Side-chain swaps in a minibinder against L-threonylcarbamoyladenylate synthase

The target was L-threonylcarbamoyladenylate synthase from a Marinimicrobia bacterium.

Target sequence: MGRIIKYNSPSAVLQACDVLCKGGIIVYPTDTVYGLGCDSKNETAIKRLNKIKNRSGPISVIAPDKKIALDWMSIKKNQIKNIKNKLENGNTVIVPAKRNICSELIMGKGNSLGIRIPENHFCKMLSSLYLNPITSTSVNRTGKSPLTKPDDIRNEFKYDLDLIIDSGTINGSASKVFLFKDHGWEQLR

Starting 63-residue minibinder: MYMPVEEFEEKFEKLPTLEEKAEAAYEYQKAMRESIDSEEERERRRKARRRGLKMLLEAVRGQ

The two are predicted to dock like this:
Amino acid sequence: MGRIIKYNSPSAVLQACDVLCKGGIIVYPTDTVYGLGCDSKNETAIKRLNKIKNRSGPISVIAPDKKIALDWMSIKKNQIKNIKNKLENGNTVIVPAKRNICSELIMGKGNSLGIRIPENHFCKMLSSLYLNPITSTSVNRTGKSPLTKPDDIRNEFKYDLDLIIDSGTINGSASKVFLFKDHGWEQLR
Amino acid sequence: MYMPVEEFEEKFEKLPTLEEKAEAAYEYQKAMRESIDSEEERERRRKARRRGLKMLLEAVRGQ
């Protein structure tokens, strides 16, 4: 079964980085729900994550702040302020991304990428210290509600997960999702 | 403003725990991103970040 460590245990963030670097799958706490993550440039890890969830298609990534998030985007200068404002409050924005930021396996139409800045210190440290964007999707089998407790996650996914970062029960609602369109937004969730 | 990379690295190496080193690296990276930004500075920051993470991962693997 996947290993569980507390979010505040010594070197927890670095252990998560080590697992990601080796192509592993982690579960990590966010401000809303537990996230399921892998290195977004590792296509083998992405395919493994998709198999775990029995799905395919776009997967969002997390960023530690607006400056790093904007650095990943392929946008015009006059769009920056609008996108900065929408990134507030833990919202996910779907925007065009630069080449080679992540695998195309997690991108949507027009090389779009979902990006979110979780209001969570563990996420900020993890996404700042790690080299590549880290995937973010809820921890559930397709069609089921997100799991809220580390022990339930471990029991459901058994050996499919390499590391679970325990921050207790996280029972929030998934972030709002906004699709960027010609200076406007379409809310998808 | 942030301290020169060489000065940070000297202080970083003296920190007694991996947790303190990780927190220091995070705070230093945050400070660098808040400085005046140029492509030359971005590339320098990327190189420093790669080296820093490599050092931290080698240390955690040795535990």

All structures and binding effects described here, however plausible, were computed and not measured.

The first variant carried Y26M, replacing a tyrosine on binder helix 2 that lay against the target's His121, Lys124, Met125 and Ser128. It was far inferior to the starting design by the score. No reliable binding pose emerged, which suggested that a flexible methionine could not stand in for a broad ring on this target helix.

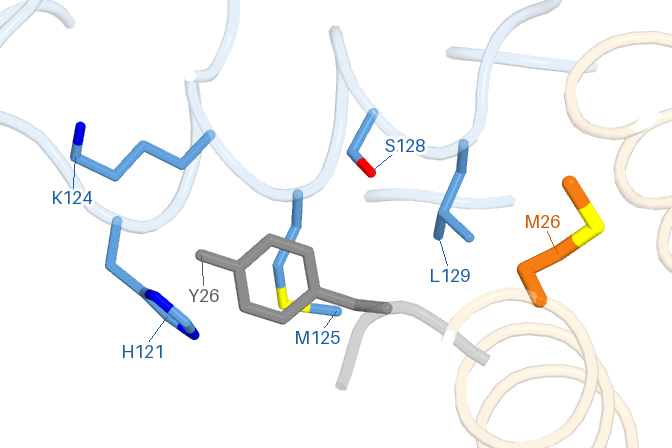
Y26M overlaid on the earlier pose, with the old side chain in gray, the new in orange, and target His121, Lys124, Met125 and Ser128 in blue. Only one of the repeated predictions is pictured each time, with dashes for its possible hydrogen bonds; the text counts only contacts that most of the models share.

In A22S/D37P, the binder's Ala22 had touched target Leu14, and its loop residue Asp37 had formed a salt bridge with target Lys67. The pair was predicted to be severely damaging, and the binder could not be placed with confidence. A hydroxyl in a nonpolar contact, the lost charge or a proline-constrained loop could each have been responsible.

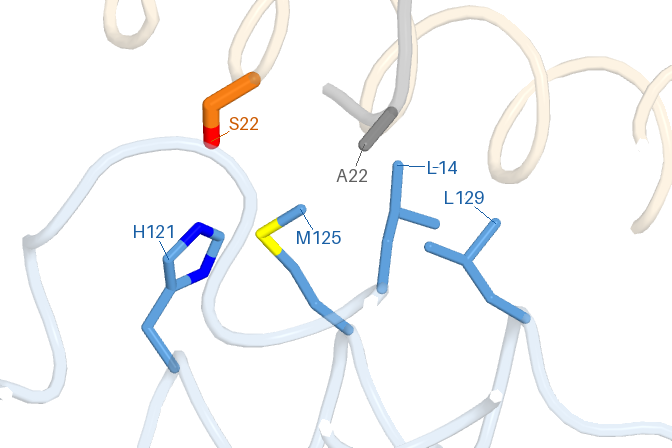
A22S overlaid on the earlier pose, near target Leu14, Met125 and Leu129.

R46Y changed an arginine on binder helix 3 that only grazed target Asp71. This variant was superior by the score and became the best design so far. Tyr46 rested on target Leu131, while binder Glu19 gained packing and a backbone hydrogen bond with target Pro10, and binder Leu56 reached target Leu129. The ring probably offered the leucine a better nonpolar partner than arginine had.

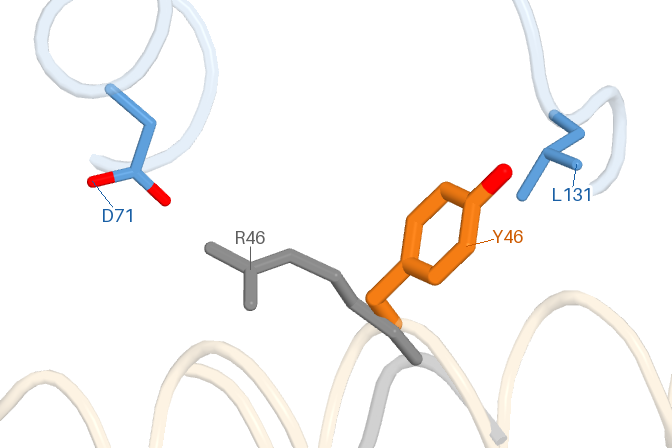
R46Y with target Asp71 and Leu131.

On that background, L53I/R61F altered helix 3, where Leu53 had packed against target Cys17, Tyr130 and Leu131, and Arg61 had paired with target Asp18 near the like-charged Lys22. The score placed this variant as greatly inferior. With no dependable pose, the cause remained open between a poor fit of the β-branched isoleucine, the loss of the salt bridge, or both.

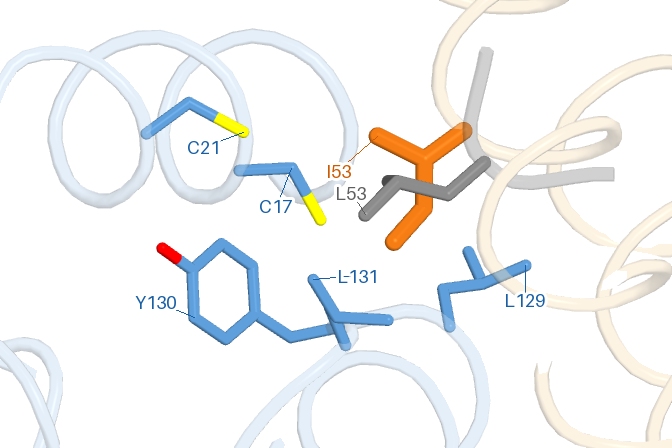
L53I among target Cys17, Cys21, Tyr130 and Leu131.

V60Y replaced a valine near the end of helix 3 that contacted target Leu14. The swap was predicted to be advantageous and was carried forward with R46Y. Tyr60 spanned the target's Ser11, Leu14, Gln15 and Asp18. This wider coverage apparently outweighed the loss of the binder's Glu19 backbone bond and some packing by its Leu53 and Leu57.

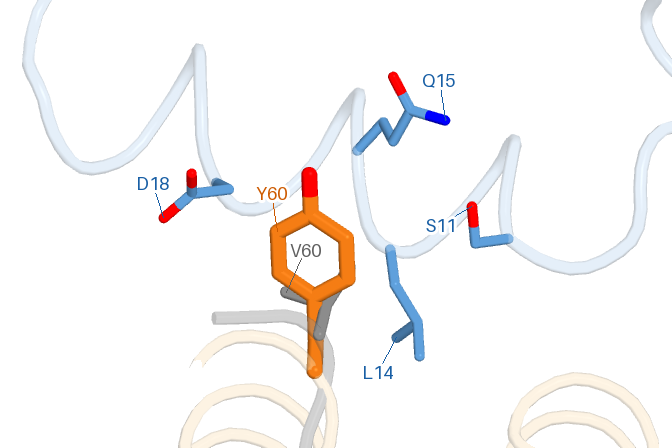
V60Y with target Ser11, Leu14, Gln15 and Asp18.

Y26F then removed the hydroxyl from the binder ring that covered target His121, Lys124, Met125 and Ser128. Against the best design so far, it was far inferior by the score. Of those partners Phe26 kept only Met125, and binder Arg33 lost packing on target Asp65 and Lys67, although binder Tyr46 and Arg49 gained hydrogen bonds. Such scattered changes suggested that the binder had shifted on the target.

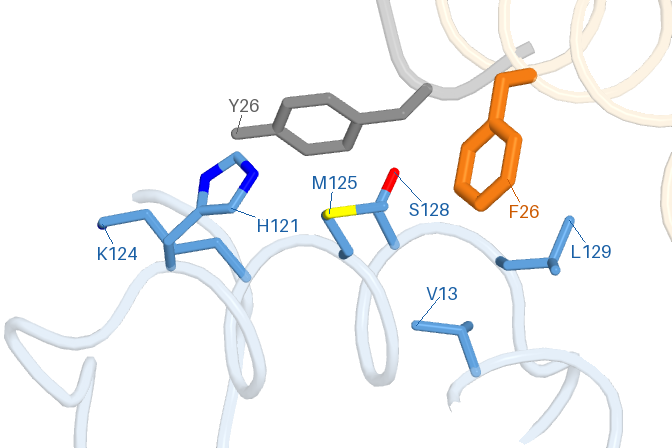
Y26F with target Val13, His121, Lys124, Met125 and Ser128.

R33W/L56G involved helices 2 and 3. Binder Arg33 had made a salt bridge to target Asp65, hydrogen bonds to Lys67 and Ser128, and contact with Ile68, while binder Leu56 had touched target Leu14 and Leu129. The combination was predicted to be highly damaging and gave no trustworthy pose. Tryptophan may have been too bulky, or glycine may have removed packing and loosened its helix.

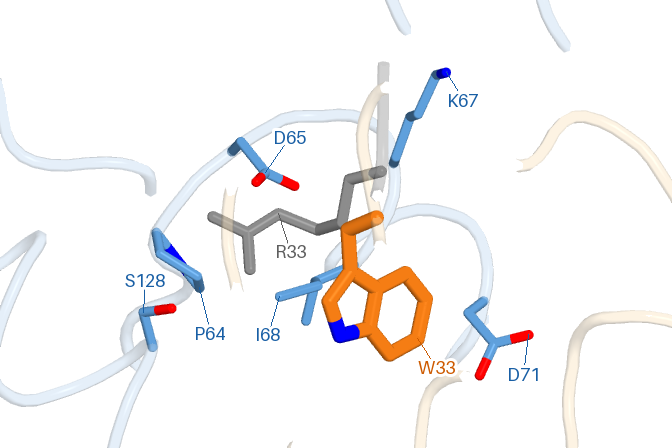
R33W near target Asp65, Lys67, Ile68 and Ser128.

Q29Y/R45Y replaced Gln29 on binder helix 2, hydrogen-bonded to target Ser128, and Arg45 on helix 3, salt-bridged to target Asp71. By the score the variant was superior, and both swaps joined the best design so far. Tyr29 lay on target Leu129 and Tyr45 on target Ile68, while binder Tyr46 left target Leu131 to hydrogen-bond with Asp71. Covering nonpolar side chains plausibly repaid the lost polar bonds, though neither swap could be credited alone.

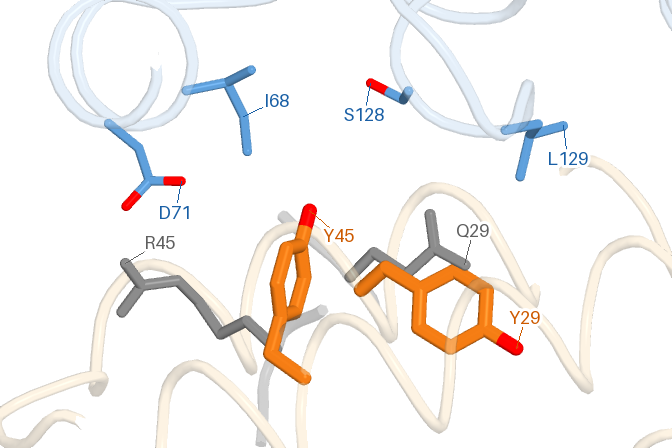
Q29Y/R45Y with target Ile68, Asp71, Ser128 and Leu129.

Next came A22V/R49W. Binder Ala22 now just brushed target Met125 and Leu129, and Arg49 on helix 3 hydrogen-bonded to the target backbone at Ser127, Ser128 and Tyr130. The swaps were predicted to be damaging and were not kept. Val22 reached target Leu14 and Met125, and Trp49 packed along target Ser128 to Leu131 with backbone bonds of its own, but binder Tyr26, Tyr29 and Arg33 each lost a contact. The added bulk may have displaced helix 2.

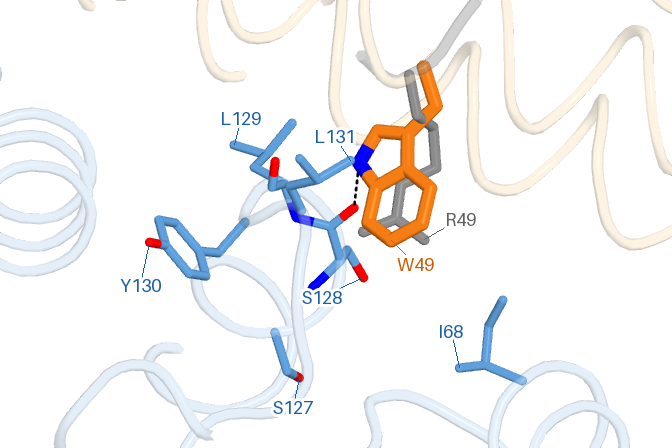
R49W beside target Ile68 and Ser127 through Leu131.

Y26F/L57M changed the binder tyrosine on target His121, Lys124, Met125 and Ser128, together with a helix 3 leucine on target Cys17 and Asp18. The pair was predicted to be tolerated, without displacing the best design so far. Phe26 retained the tyrosine's partners, and Met57 added target Leu14 to the leucine's, so both seemed to act as conservative replacements.

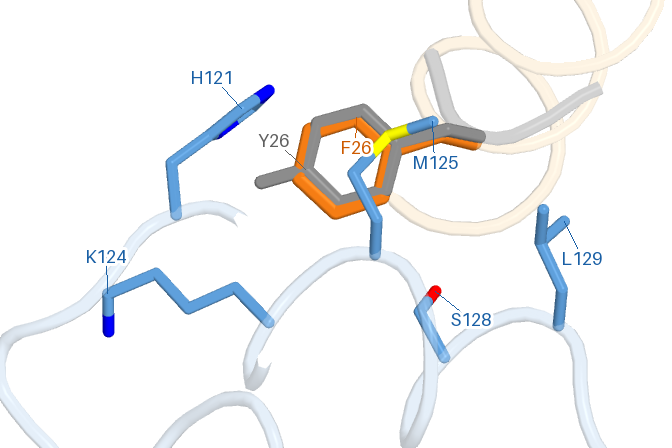
Y26F with target His121, Lys124, Met125, Ser128 and Leu129.

E23Q/Y26F combined the same ring swap with a change to binder Glu23, which by then only skimmed target His121 and Met125. The score was essentially unchanged, and the variant was set aside. Gln23 remained peripheral and Phe26 kept its packing, implying that the charge at position 23 mattered little.

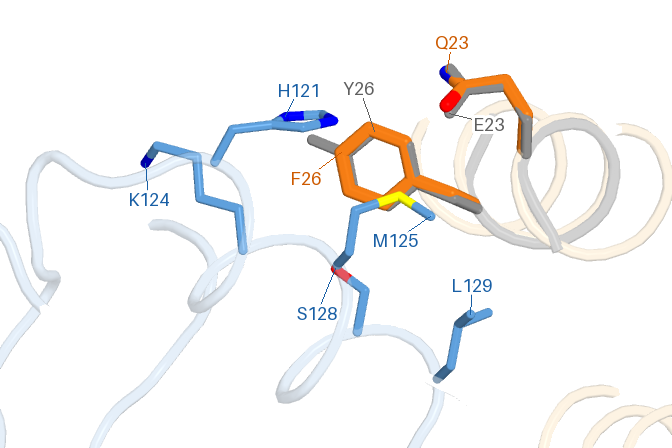
E23Q/Y26F near target His121, Lys124, Met125 and Ser128.

Y26F was also made alone in this design, where Tyr26 still covered the same stretch of target helix. It was about level by the score and was not adopted. Phe26 held target His121, Lys124, Met125 and Ser128. Because the same swap had been very damaging in the prediction made before Q29Y/R45Y, that pair may have steadied the pose enough to make the hydroxyl dispensable.

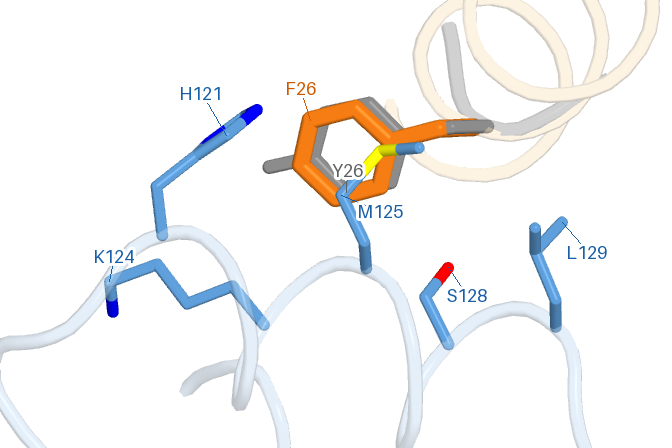
Y26F facing target His121, Lys124, Met125 and Ser128.

S38T altered a binder loop serine with no persistent target contact. Predicted to be tolerated, it left the best design so far in place. Thr38 also found no steady partner, which probably explained the lack of effect.

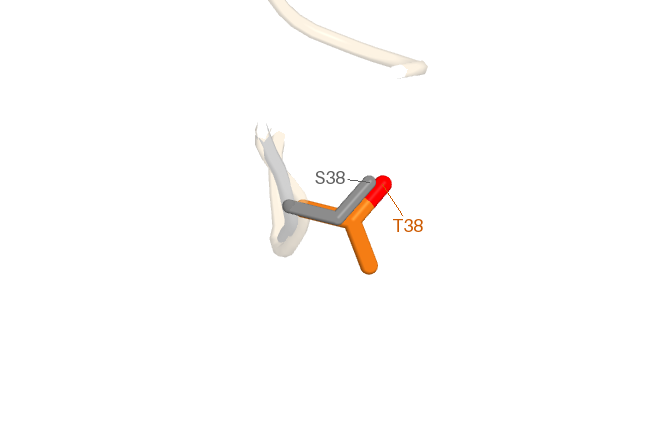
S38T, with no target residue near enough to be drawn.

In R33S/A48T, binder Arg33 had bridged to target Asp65, bonded to Ser128 and leaned on Lys67 and Ile68, whereas binder Ala48 on helix 3 had no lasting contact. The variant was comparable by the score and was not retained. Ser33 hydrogen-bonded to Asp65 and touched Ile68, Thr48 stayed uninvolved, and binder Ile36 gained packing on Lys67. These contacts may have compensated for the salt bridge.

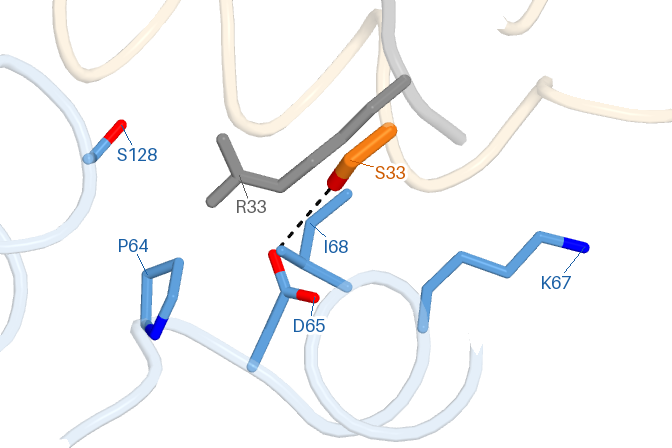
R33S with target Asp65, Lys67, Ile68 and Ser128.

E19A shortened a glutamate on binder helix 2 that sat against target Pro10. The prediction was neutral, so the glutamate stayed. Ala19 still touched Pro10, suggesting that this contact needed no carboxylate.

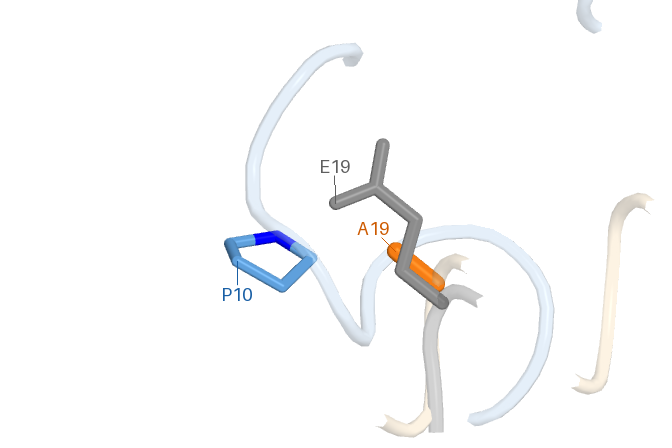
E19A beside target Pro10.

E23Q on its own removed the charge from the binder glutamate at the fringe of target His121 and Met125. It was predicted to be tolerated but brought no gain. Gln23 made equally faint contact, consistent with a minor role for this position.

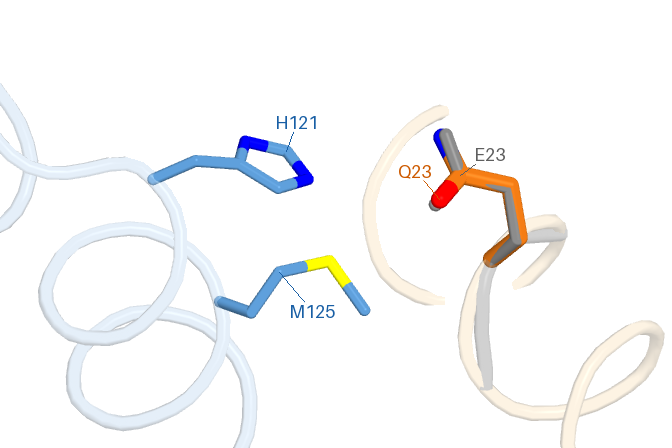
E23Q with target His121 and Met125.

The best design overall carried Q29Y/R45Y/R46Y/V60Y. It was far superior to the start by the score, and its interface was predicted with confidence.

Final sequence: MYMPVEEFEEKFEKLPTLEEKAEAAYEYYKAMRESIDSEEERERYYKARRRGLKMLLEAYRGQ

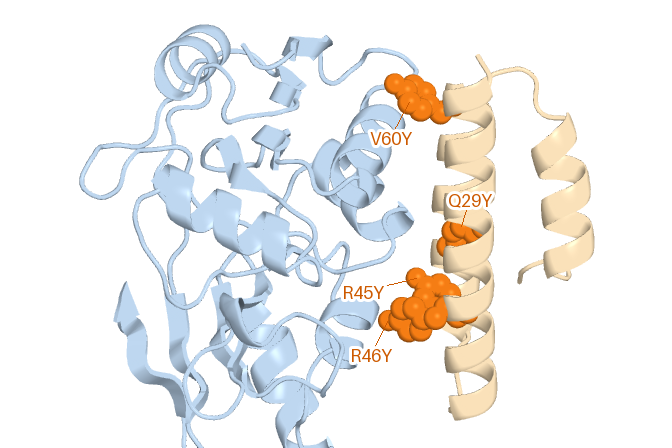
The final complex, with the target pale blue, the binder pale orange and the side chains that differ from the start as orange spheres.

The predictions favored a binder whose helices 2 and 3 laid tyrosines over the target's nonpolar side chains: Tyr60 across Leu14 and its neighbors and, tested only as a pair, Tyr29 on Leu129 and Tyr45 on Ile68. Tyrosine was also preferred at binder position 46, where it could pack on target Leu131 or bond to Asp71. Position 26 appeared to need an aromatic ring against target His121 to Ser128, with tyrosine the safer choice because phenylalanine was tolerated only after Q29Y/R45Y. The binder's Leu53, Leu56 and Leu57 supplied nonpolar packing, its Arg49 bonded to the target backbone, and its Arg61 paired with target Asp18.

Binder positions 19, 23, 38, 48 and 57 accepted the modest swaps tried, and position 33 accepted serine. The predictions argued against methionine at 26 and against A22S/D37P, L53I/R61F, R33W/L56G and A22V/R49W, although the harm in those pairs could not be assigned to either member. Added bulk was therefore not favored everywhere, even where the larger side chains made new contacts.